An exposed valine on one helix of the target, ringed at a distance by arginines, gave this site its character: a small nonpolar patch within a positively charged surface. The target was a nucleotide modification associated domain-containing protein from Sphingomonadales, possibly just one domain of it.

Target sequence: MTRAYRYILTHDSGMAPCPDGGLISLATCKPVIRRVARPGDWVLGFRPGSLERGLMLWAGRVAEKMSHGEYQRQHGNRSDAVYRMGKNGDYERLDPAYHPSQAEMDRDVREPVLLFDKAVSVYLGGQPASLPDTLAQLAAAGRGHRVSEVAPDELAALERWIGALTPAPSVRGRGRRQSCR

The starting design was a 66-residue minibinder that met the site with its second and third helices and the loop between them.

Starting sequence: MSLLERYVKEIVDFLIQYGPKLPPEEFLEKVLEQILKKEEEDGVYLSSDEILYIFDKVEEEYKKSQ

Predicted complex (target, then binder):
Amino acid sequence: MTRAYRYILTHDSGMAPCPDGGLISLATCKPVIRRVARPGDWVLGFRPGSLERGLMLWAGRVAEKMSHGEYQRQHGNRSDAVYRMGKNGDYERLDPAYHPSQAEMDRDVREPVLLFDKAVSVYLGGQPASLPDTLAQLAAAGRGHRVSEVAPDELAALERWIGALTPAPSVRGRGRRQSCR
Amino acid sequence: MSLLERYVKEIVDFLIQYGPKLPPEEFLEKVLEQILKKEEEDGVYLSSDEILYIFDKVEEEYKKSQ
């Protein structure tokens, strides 16, 4: 059964999620989602303060999960590829200004990177879209994680709606300082 | 017993009773479902660090019970 993981994205600097080149990745932040979500599941990020409208900032269907080490080798030129596996088995920072505390780094590197399917995923940036009433149950409300099973007809409706949206332009991540709150 | 220790114990007990038949790929999803259920029942909010702690301890304790 497909699951949808929903959360409030409090600050979007282009790092988590990272939409570089039209490929959406989630390499940092949201360690619970990154641990639990499987290929085929959905992740949806919503604007804070717009709960009644379900203003979605991005949605992705998980295509792949990989370690940060493998991610750096395969996608090392992406903005969110900020960790490398060192020779002694410890991760090393490639951007010292990003998530500078050890606790932030530990939360990032202990869980896999998610890559999302370009064919069905969308990044809207500063132009959020309101969920249609038929999908209102997918809106995130309040803090914390929201997880629900999604029926096949709901999945089809979600994909049709996303397919009609206009994506934000594909740009490199813009910020080095993104809170995971 | 702390709140987190209680949740770990209760979730391990649930897993022992519910399913030696649980597919490995559903283990994390079932643990998360139990954590979120307990949050709702108790009216509490757990941080990501607290949720990950519960995951780690549940996996450790469940493995010992097998």

Each step made one or more substitutions in the current lead, the best binder design up to that point. All complexes were computed models, and every binding outcome was predicted from them rather than measured.

## Step 1: Position 55

The first substitution was F to M at position 55, where the third helix rested against target R35 and V36. Predicted binding improved, and the variant became the current lead. Methionine kept the same partners, while binder L36 gained target H145 and binder L28 lost target R35. A flexible side chain may have let the helices settle better, although the contacts gave no clear explanation.

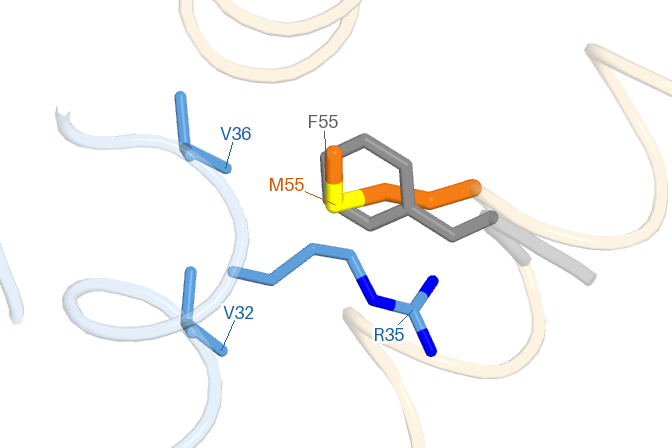
F to M at position 55 beside target V32, R35 and V36, with the old side chain gray, the new one orange and target residues blue. The close-ups each come from a single predicted structure, whose polar contacts are dashed; only those that persist from model to model count as bonds in the text.

## Step 2: Position 48

S to V at position 48 replaced a third-helix serine that lay against target P31. With valine in place, modelled binding was weaker than for the current lead. Valine still touched P31, but binder L36 lost target H145 and binder L52 lost target R35. The position may have suited a polar side chain better than a branched, nonpolar one.

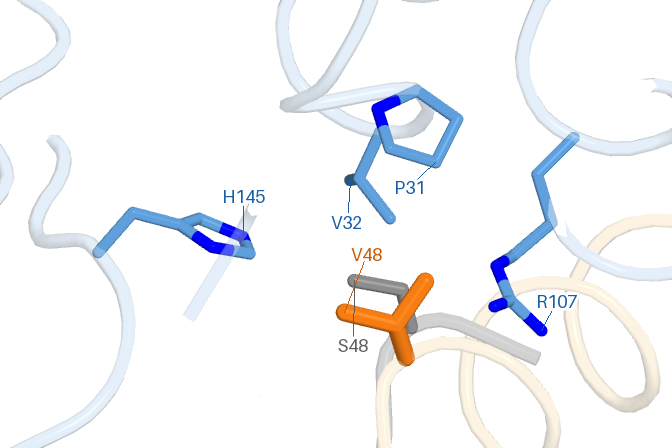
S to V at position 48, with target P31, V32, R107 and H145.

## Step 3: Positions 24 and 31

P to R at position 24 and V to S at position 31 changed second-helix residues that had no lasting contact with the target. The pair pushed predicted binding upward and was carried forward. Neither new residue engaged the target, so direct contacts did not explain the gain. An effect on the binder's own helix was possible, but neither substitution could be credited alone.

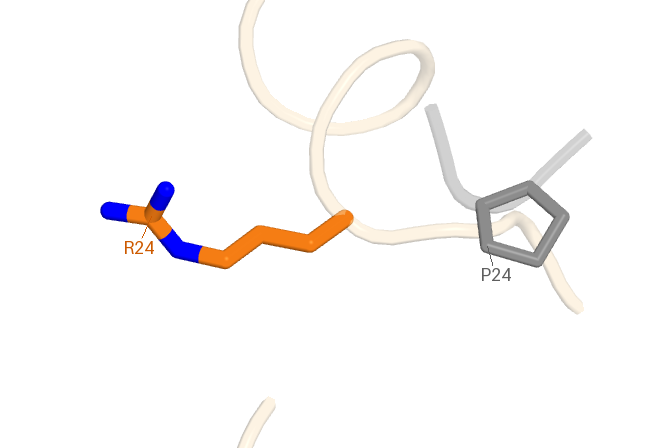
P to R at position 24, with the old binder laid onto the new pose and no target residue near enough to draw.

## Step 4: Positions 27, 48 and 51

This step combined F to M at position 27, S to D at position 48 and I to L at position 51. Binder F27 had no stable partner on the target, S48 only grazed target P31, V32 and H145, and I51 leaned on target V32. Computed binding improved, and all three substitutions entered the current lead.

Binder D48 settled against target P31, L51 kept target V32, and M27 stayed out of the interface. Binder L32 and L36 gained target Y5 and R146 respectively, while M55 loosened its hold. Aspartate plausibly suited the nearby positive charges of target K30 and R107, though its contribution was not isolated.

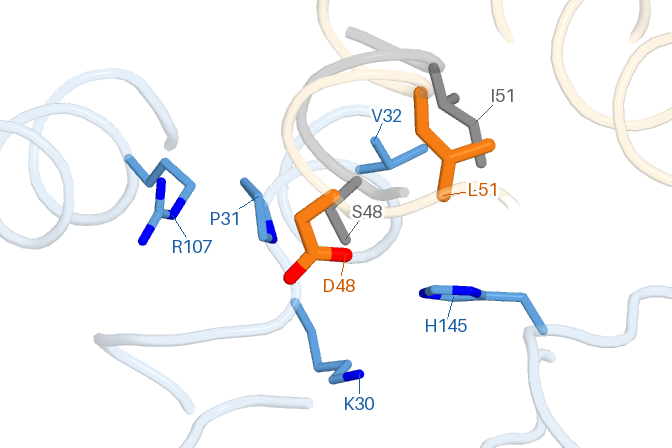
S to D at position 48 and I to L at position 51, with target K30, P31, V32, R107 and H145.

## Step 5: Positions 28, 45 and 49

Next came L to Y at position 28, Y to F at position 45 and D to P at position 49. The leucine had touched target R35 and V36, the loop tyrosine had met target R143 and G144, and the aspartate had formed a salt bridge with target R107. With these substitutions, predicted binding was weaker than for the current lead. Binder Y28 kept the leucine's partners, but F45 lost target G144, and P49 touched target R107 without pairing with its charge. That loss, or proline's constraint on the helix, may have contributed.

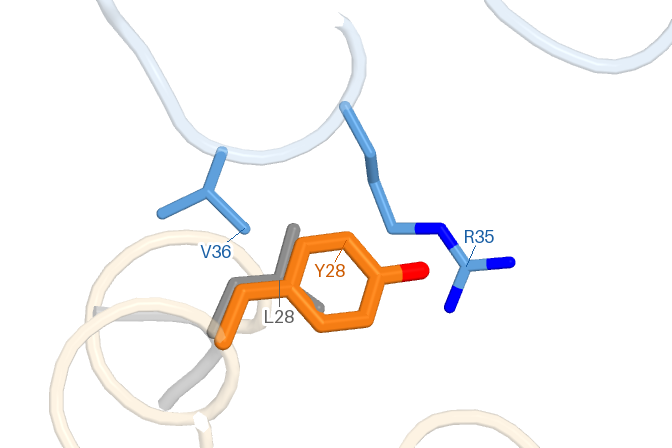
L to Y at position 28, with target R35 and V36.

## Step 6: Positions 48 and 55

D to F at position 48 replaced the aspartate on target P31, and M to E at position 55 replaced a methionine that brushed target V32, R35 and V36. Together they pushed predicted binding sharply downward. The binder could not be placed reliably, so its contacts were unknown. A bulky ring at a polar position and a charge beside the target's valines were both plausible causes.

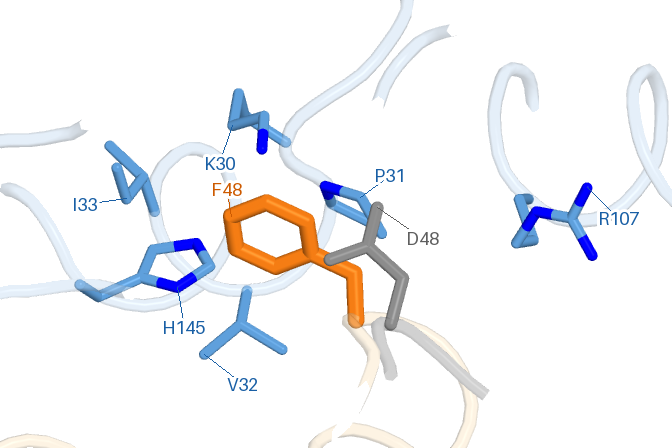
D to F at position 48, with the variant laid onto the earlier pose near target K30, P31, V32 and H145.

## Step 7: Positions 36, 45 and 52

The substitutions were L to M at position 36, Y to E at position 45 and L to F at position 52. Binder L36 had lain along target H145, R146 and V147, Y45 against target R143 and G144, and L52 among target P31, V32, R107 and R110. Modelled binding worsened greatly. Methionine lost target H145, glutamate kept the tyrosine's partners, and phenylalanine added target E111. Binder D48 and D49 lost packing contacts, suggesting that the larger ring shifted the third helix, although any of the three changes could have mattered.

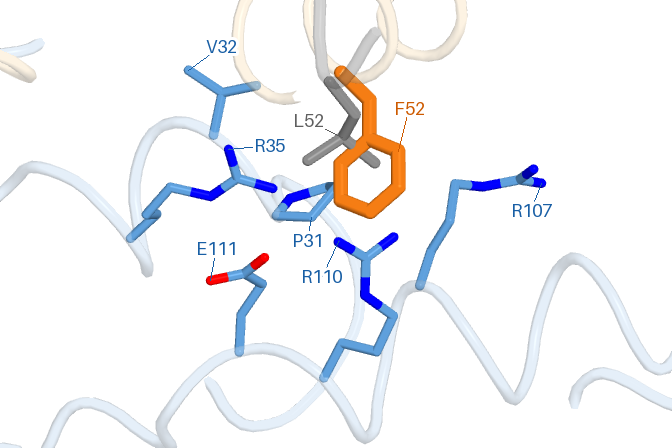
L to F at position 52, with target P31, V32, R107, R110 and E111.

## Step 8: Positions 29 and 52

E to D at position 29 shortened an acid paired with target R3 and R38, while L to I at position 52 reshaped the residue on target P31, V32, R107 and R110. With both in place, binding was predicted to be weaker than for the current lead. The salt bridges survived, but binder I52 and L51 both lost target V32. Poorer coverage of that valine was a likely cost.

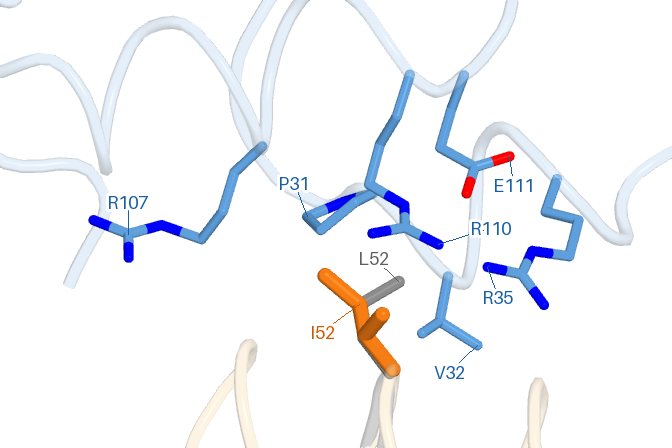
L to I at position 52, with target P31, V32, R107 and R110.

## Step 9: Position 48

D to L at position 48 altered only the residue resting on target P31. It drove computed binding far downward. Leucine merely grazed target V32, while binder L36 lost target R146 and binder Y45 lost target G144. Taken with the valine and phenylalanine variants, this suggested that nonpolar side chains were poorly accommodated at this charged edge of the site.

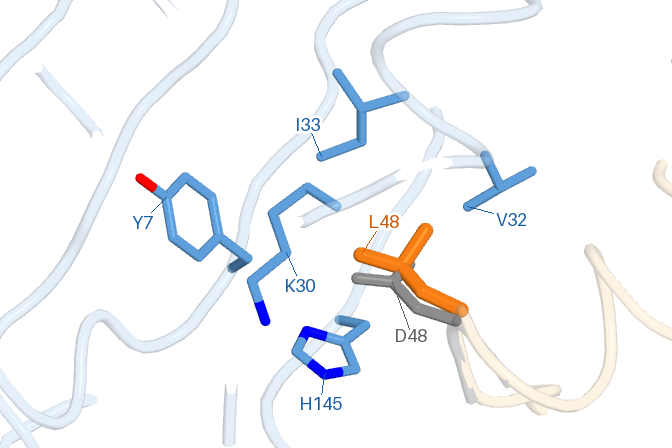
D to L at position 48, with the old binder laid onto the new pose near target Y7, K30, V32, I33 and H145.

## Step 10: Position 29

E to Y at position 29 removed an acid that bridged to target R3 and R38 but also sat near the like charge of target D41. Predicted binding held, and the current lead was retained. Tyrosine lay against target R3, Y5, V36 and V147 and hydrogen-bonded to the backbone of target S148. Binder E26 took over from E33 in pairing with target R3. The added packing apparently offset the lost charge interactions.

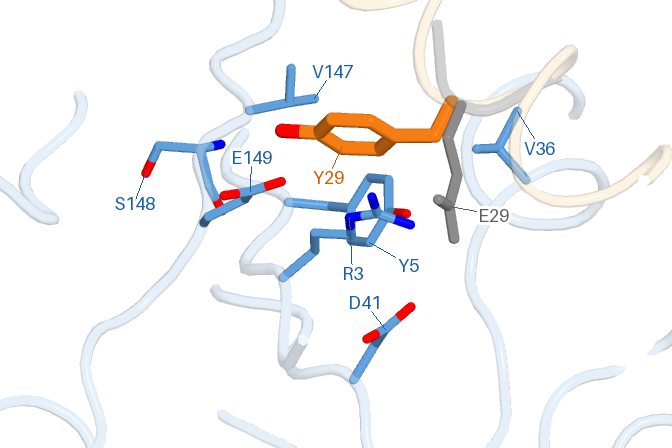
E to Y at position 29, with target R3, Y5, V36, V147 and S148.

## Step 11: Positions 25 and 26

E to Q at position 25 and E to A at position 26 neutralized acids beside target R38, which the first touched fully and the second only lightly. With these in place, expected binding was about that of the current lead, and neither was kept. Glutamine stayed on target R38 and hydrogen-bonded to the backbone of target V36, while binder L51 lost target V32. Neither negative charge seemed essential.

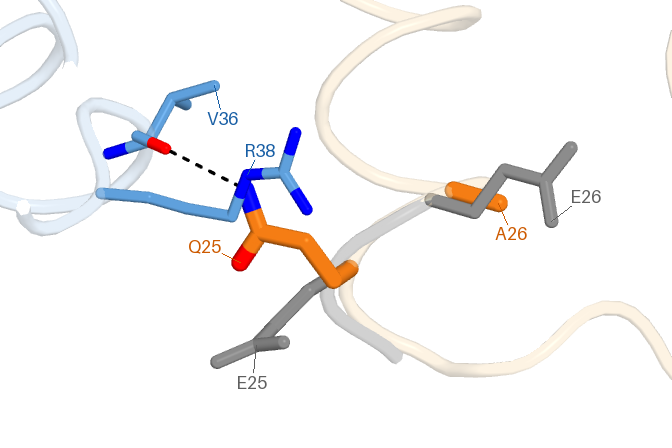
E to Q at position 25 and E to A at position 26, with target V36 and R38.

## Step 12: Positions 25, 32 and 45

This step joined E to D at position 25, L to A at position 32 and Y to E at position 45. The glutamate had touched target R38, the leucine target Y5, V32 and V36, and the tyrosine target R143 and G144. The combination sent predicted binding steeply downward. Binder D25 and E45 formed salt bridges with target R38 and R143 respectively, but alanine only brushed target V147. New charge pairs apparently could not make up for the missing leucine and tyrosine.

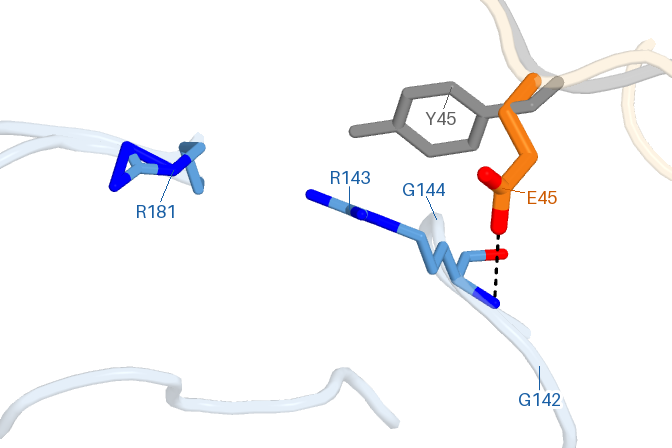
Y to E at position 45, with target G142, R143, G144 and R181.

## Step 13: Position 26

E to S at position 26 changed a residue that scarcely reached target R38. Modelled binding held steady, and the current lead stood. Serine made no lasting contact and no other contacts changed, as would be expected at the rim of an interface.

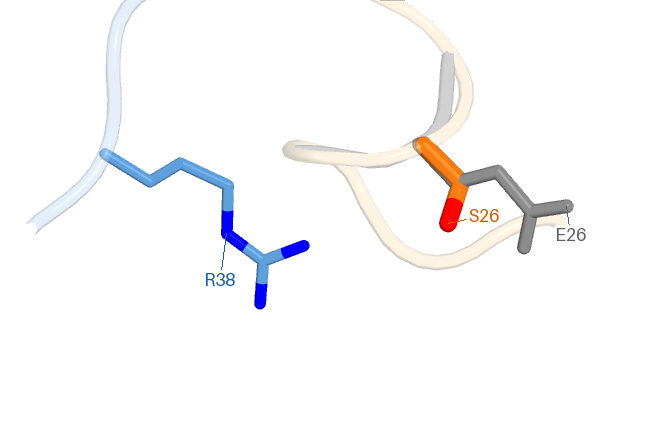
E to S at position 26, with target R38.

## Step 14: Positions 29, 32 and 33

E to H at position 29, L to V at position 32 and E to G at position 33 came together. Both glutamates had paired with target R3, the first also with target R38, and the leucine had covered target Y5, V32 and V36. With all three replaced, predicted binding was far weaker than for the current lead. Histidine hydrogen-bonded to target R3, valine reached only target V36, and glycine had no steady partner. Reduced packing, lost salt bridges and a helix loosened by glycine could each have contributed.

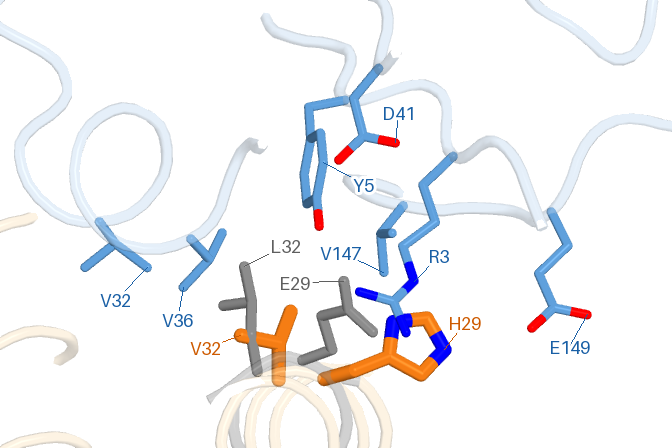
E to H at position 29 and L to V at position 32, with target R3, Y5, V32 and V36.

## Step 15: Positions 25, 29 and 30

The substitutions were E to Q at position 25, E to W at position 29 and K to F at position 30. Binder E25 had touched target R38, E29 had bridged to target R3 and R38, and the lysine had sat near the like charge of target R3. The set moved computed binding in neither direction and was not adopted. Tryptophan spread over target R3, Y5, V147 and S148, glutamine kept target R38, and phenylalanine made no stable contact. Binder E26 now paired with target R3 and R38, probably helping the new ring compensate for lost salt bridges.

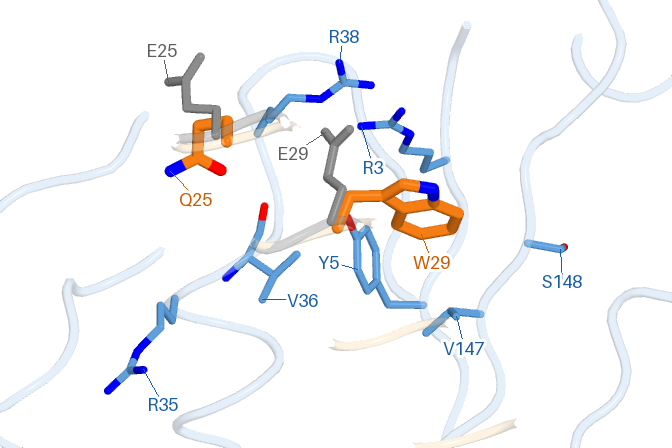
E to W at position 29 and E to Q at position 25, with target R3, Y5, R38, V147 and S148.

## Step 16: Positions 25, 30 and 32

E to L at position 25, K to F at position 30 and L to A at position 32 replaced the glutamate on target R38, the lysine near target R3 and the leucine on target Y5, V32 and V36. Predicted binding worsened severely. No dependable model of the complex emerged, so contacts could not explain the result. Suspicion fell on position 32, since every variant that shortened this leucine fared much worse.

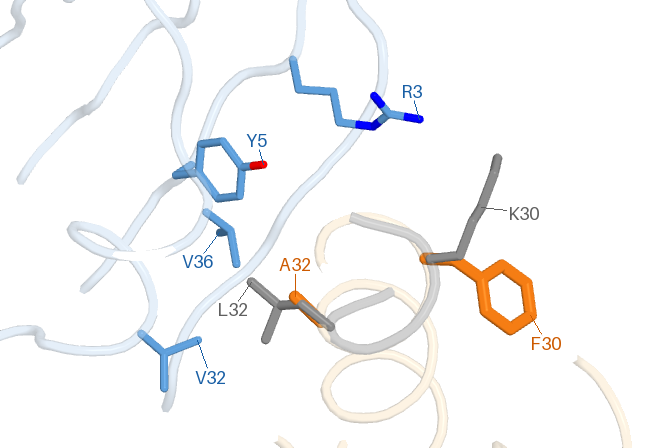
L to A at position 32 and K to F at position 30, with target R3, Y5, V32 and V36.

## Step 17: Positions 52 and 56

L to H at position 52 replaced the leucine among target P31, V32, R107 and R110, and D to N at position 56 neutralized an acid paired with target R35 and R110. With both in place, modelled binding was much weaker than for the current lead. Histidine kept most of the leucine's partners and hydrogen-bonded to target E111, while asparagine hydrogen-bonded to target R35 and R110. Hydrogen bonds were probably a poor exchange for salt bridges and a nonpolar cover, though the two effects were not separated.

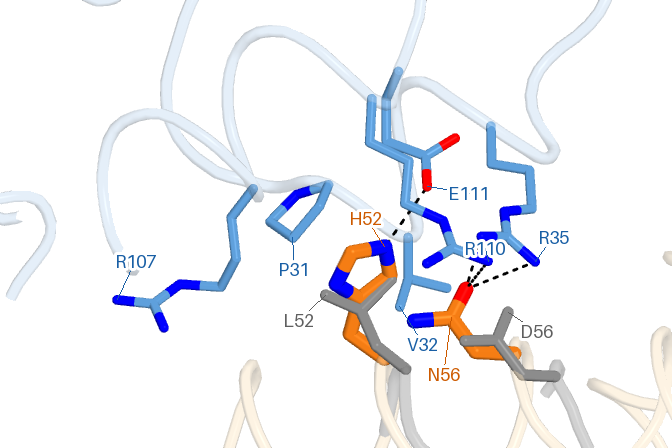
L to H at position 52 and D to N at position 56, with target P31, V32, R35, R107, R110 and E111.

## What the predictions favored

The best design was the one reached in step 4, which also carried the substitutions of steps 1 and 3. Its interface was modelled with confidence, and it was predicted to bind far better than the starting design.

Final sequence: MSLLERYVKEIVDFLIQYGPKLPREEMLEKSLEQILKKEEEDGVYLSDDELLYIMDKVEEEYKKSQ

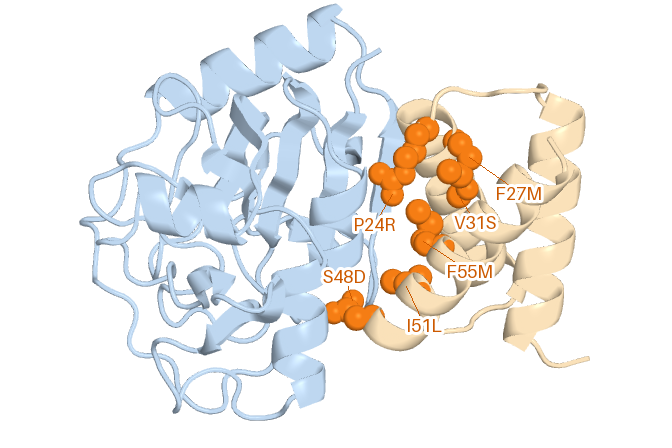
The whole final complex, with the target pale blue, the binder pale orange and side chains that differ from the start as orange spheres.

The predictions favored a nonpolar center bordered by acids. Binder leucines 28, 32, 51 and 52 covered the patch around target P31, V32 and V36, while binder L36 and Y45 lay along the target stretch from R143 to V147. Around them, binder E29, E33, D49 and D56 paired with target arginines. Position 48 did best with a small polar residue, aspartate in the final design. Methionine was preferred to phenylalanine at position 55, and the gain from binder R24 and S31 remained unexplained.

There was latitude at binder positions 25 and 26, which accepted neutral residues, and at position 29, where a large aromatic ring served about as well as glutamate. The clearest thing to avoid was a nonpolar side chain at position 48. On the evidence of combined substitutions, the predictions also disfavored shortening binder L32, replacing L52 or Y45, and removing the charge of D49 or D56, even where new hydrogen bonds or salt bridges appeared in return.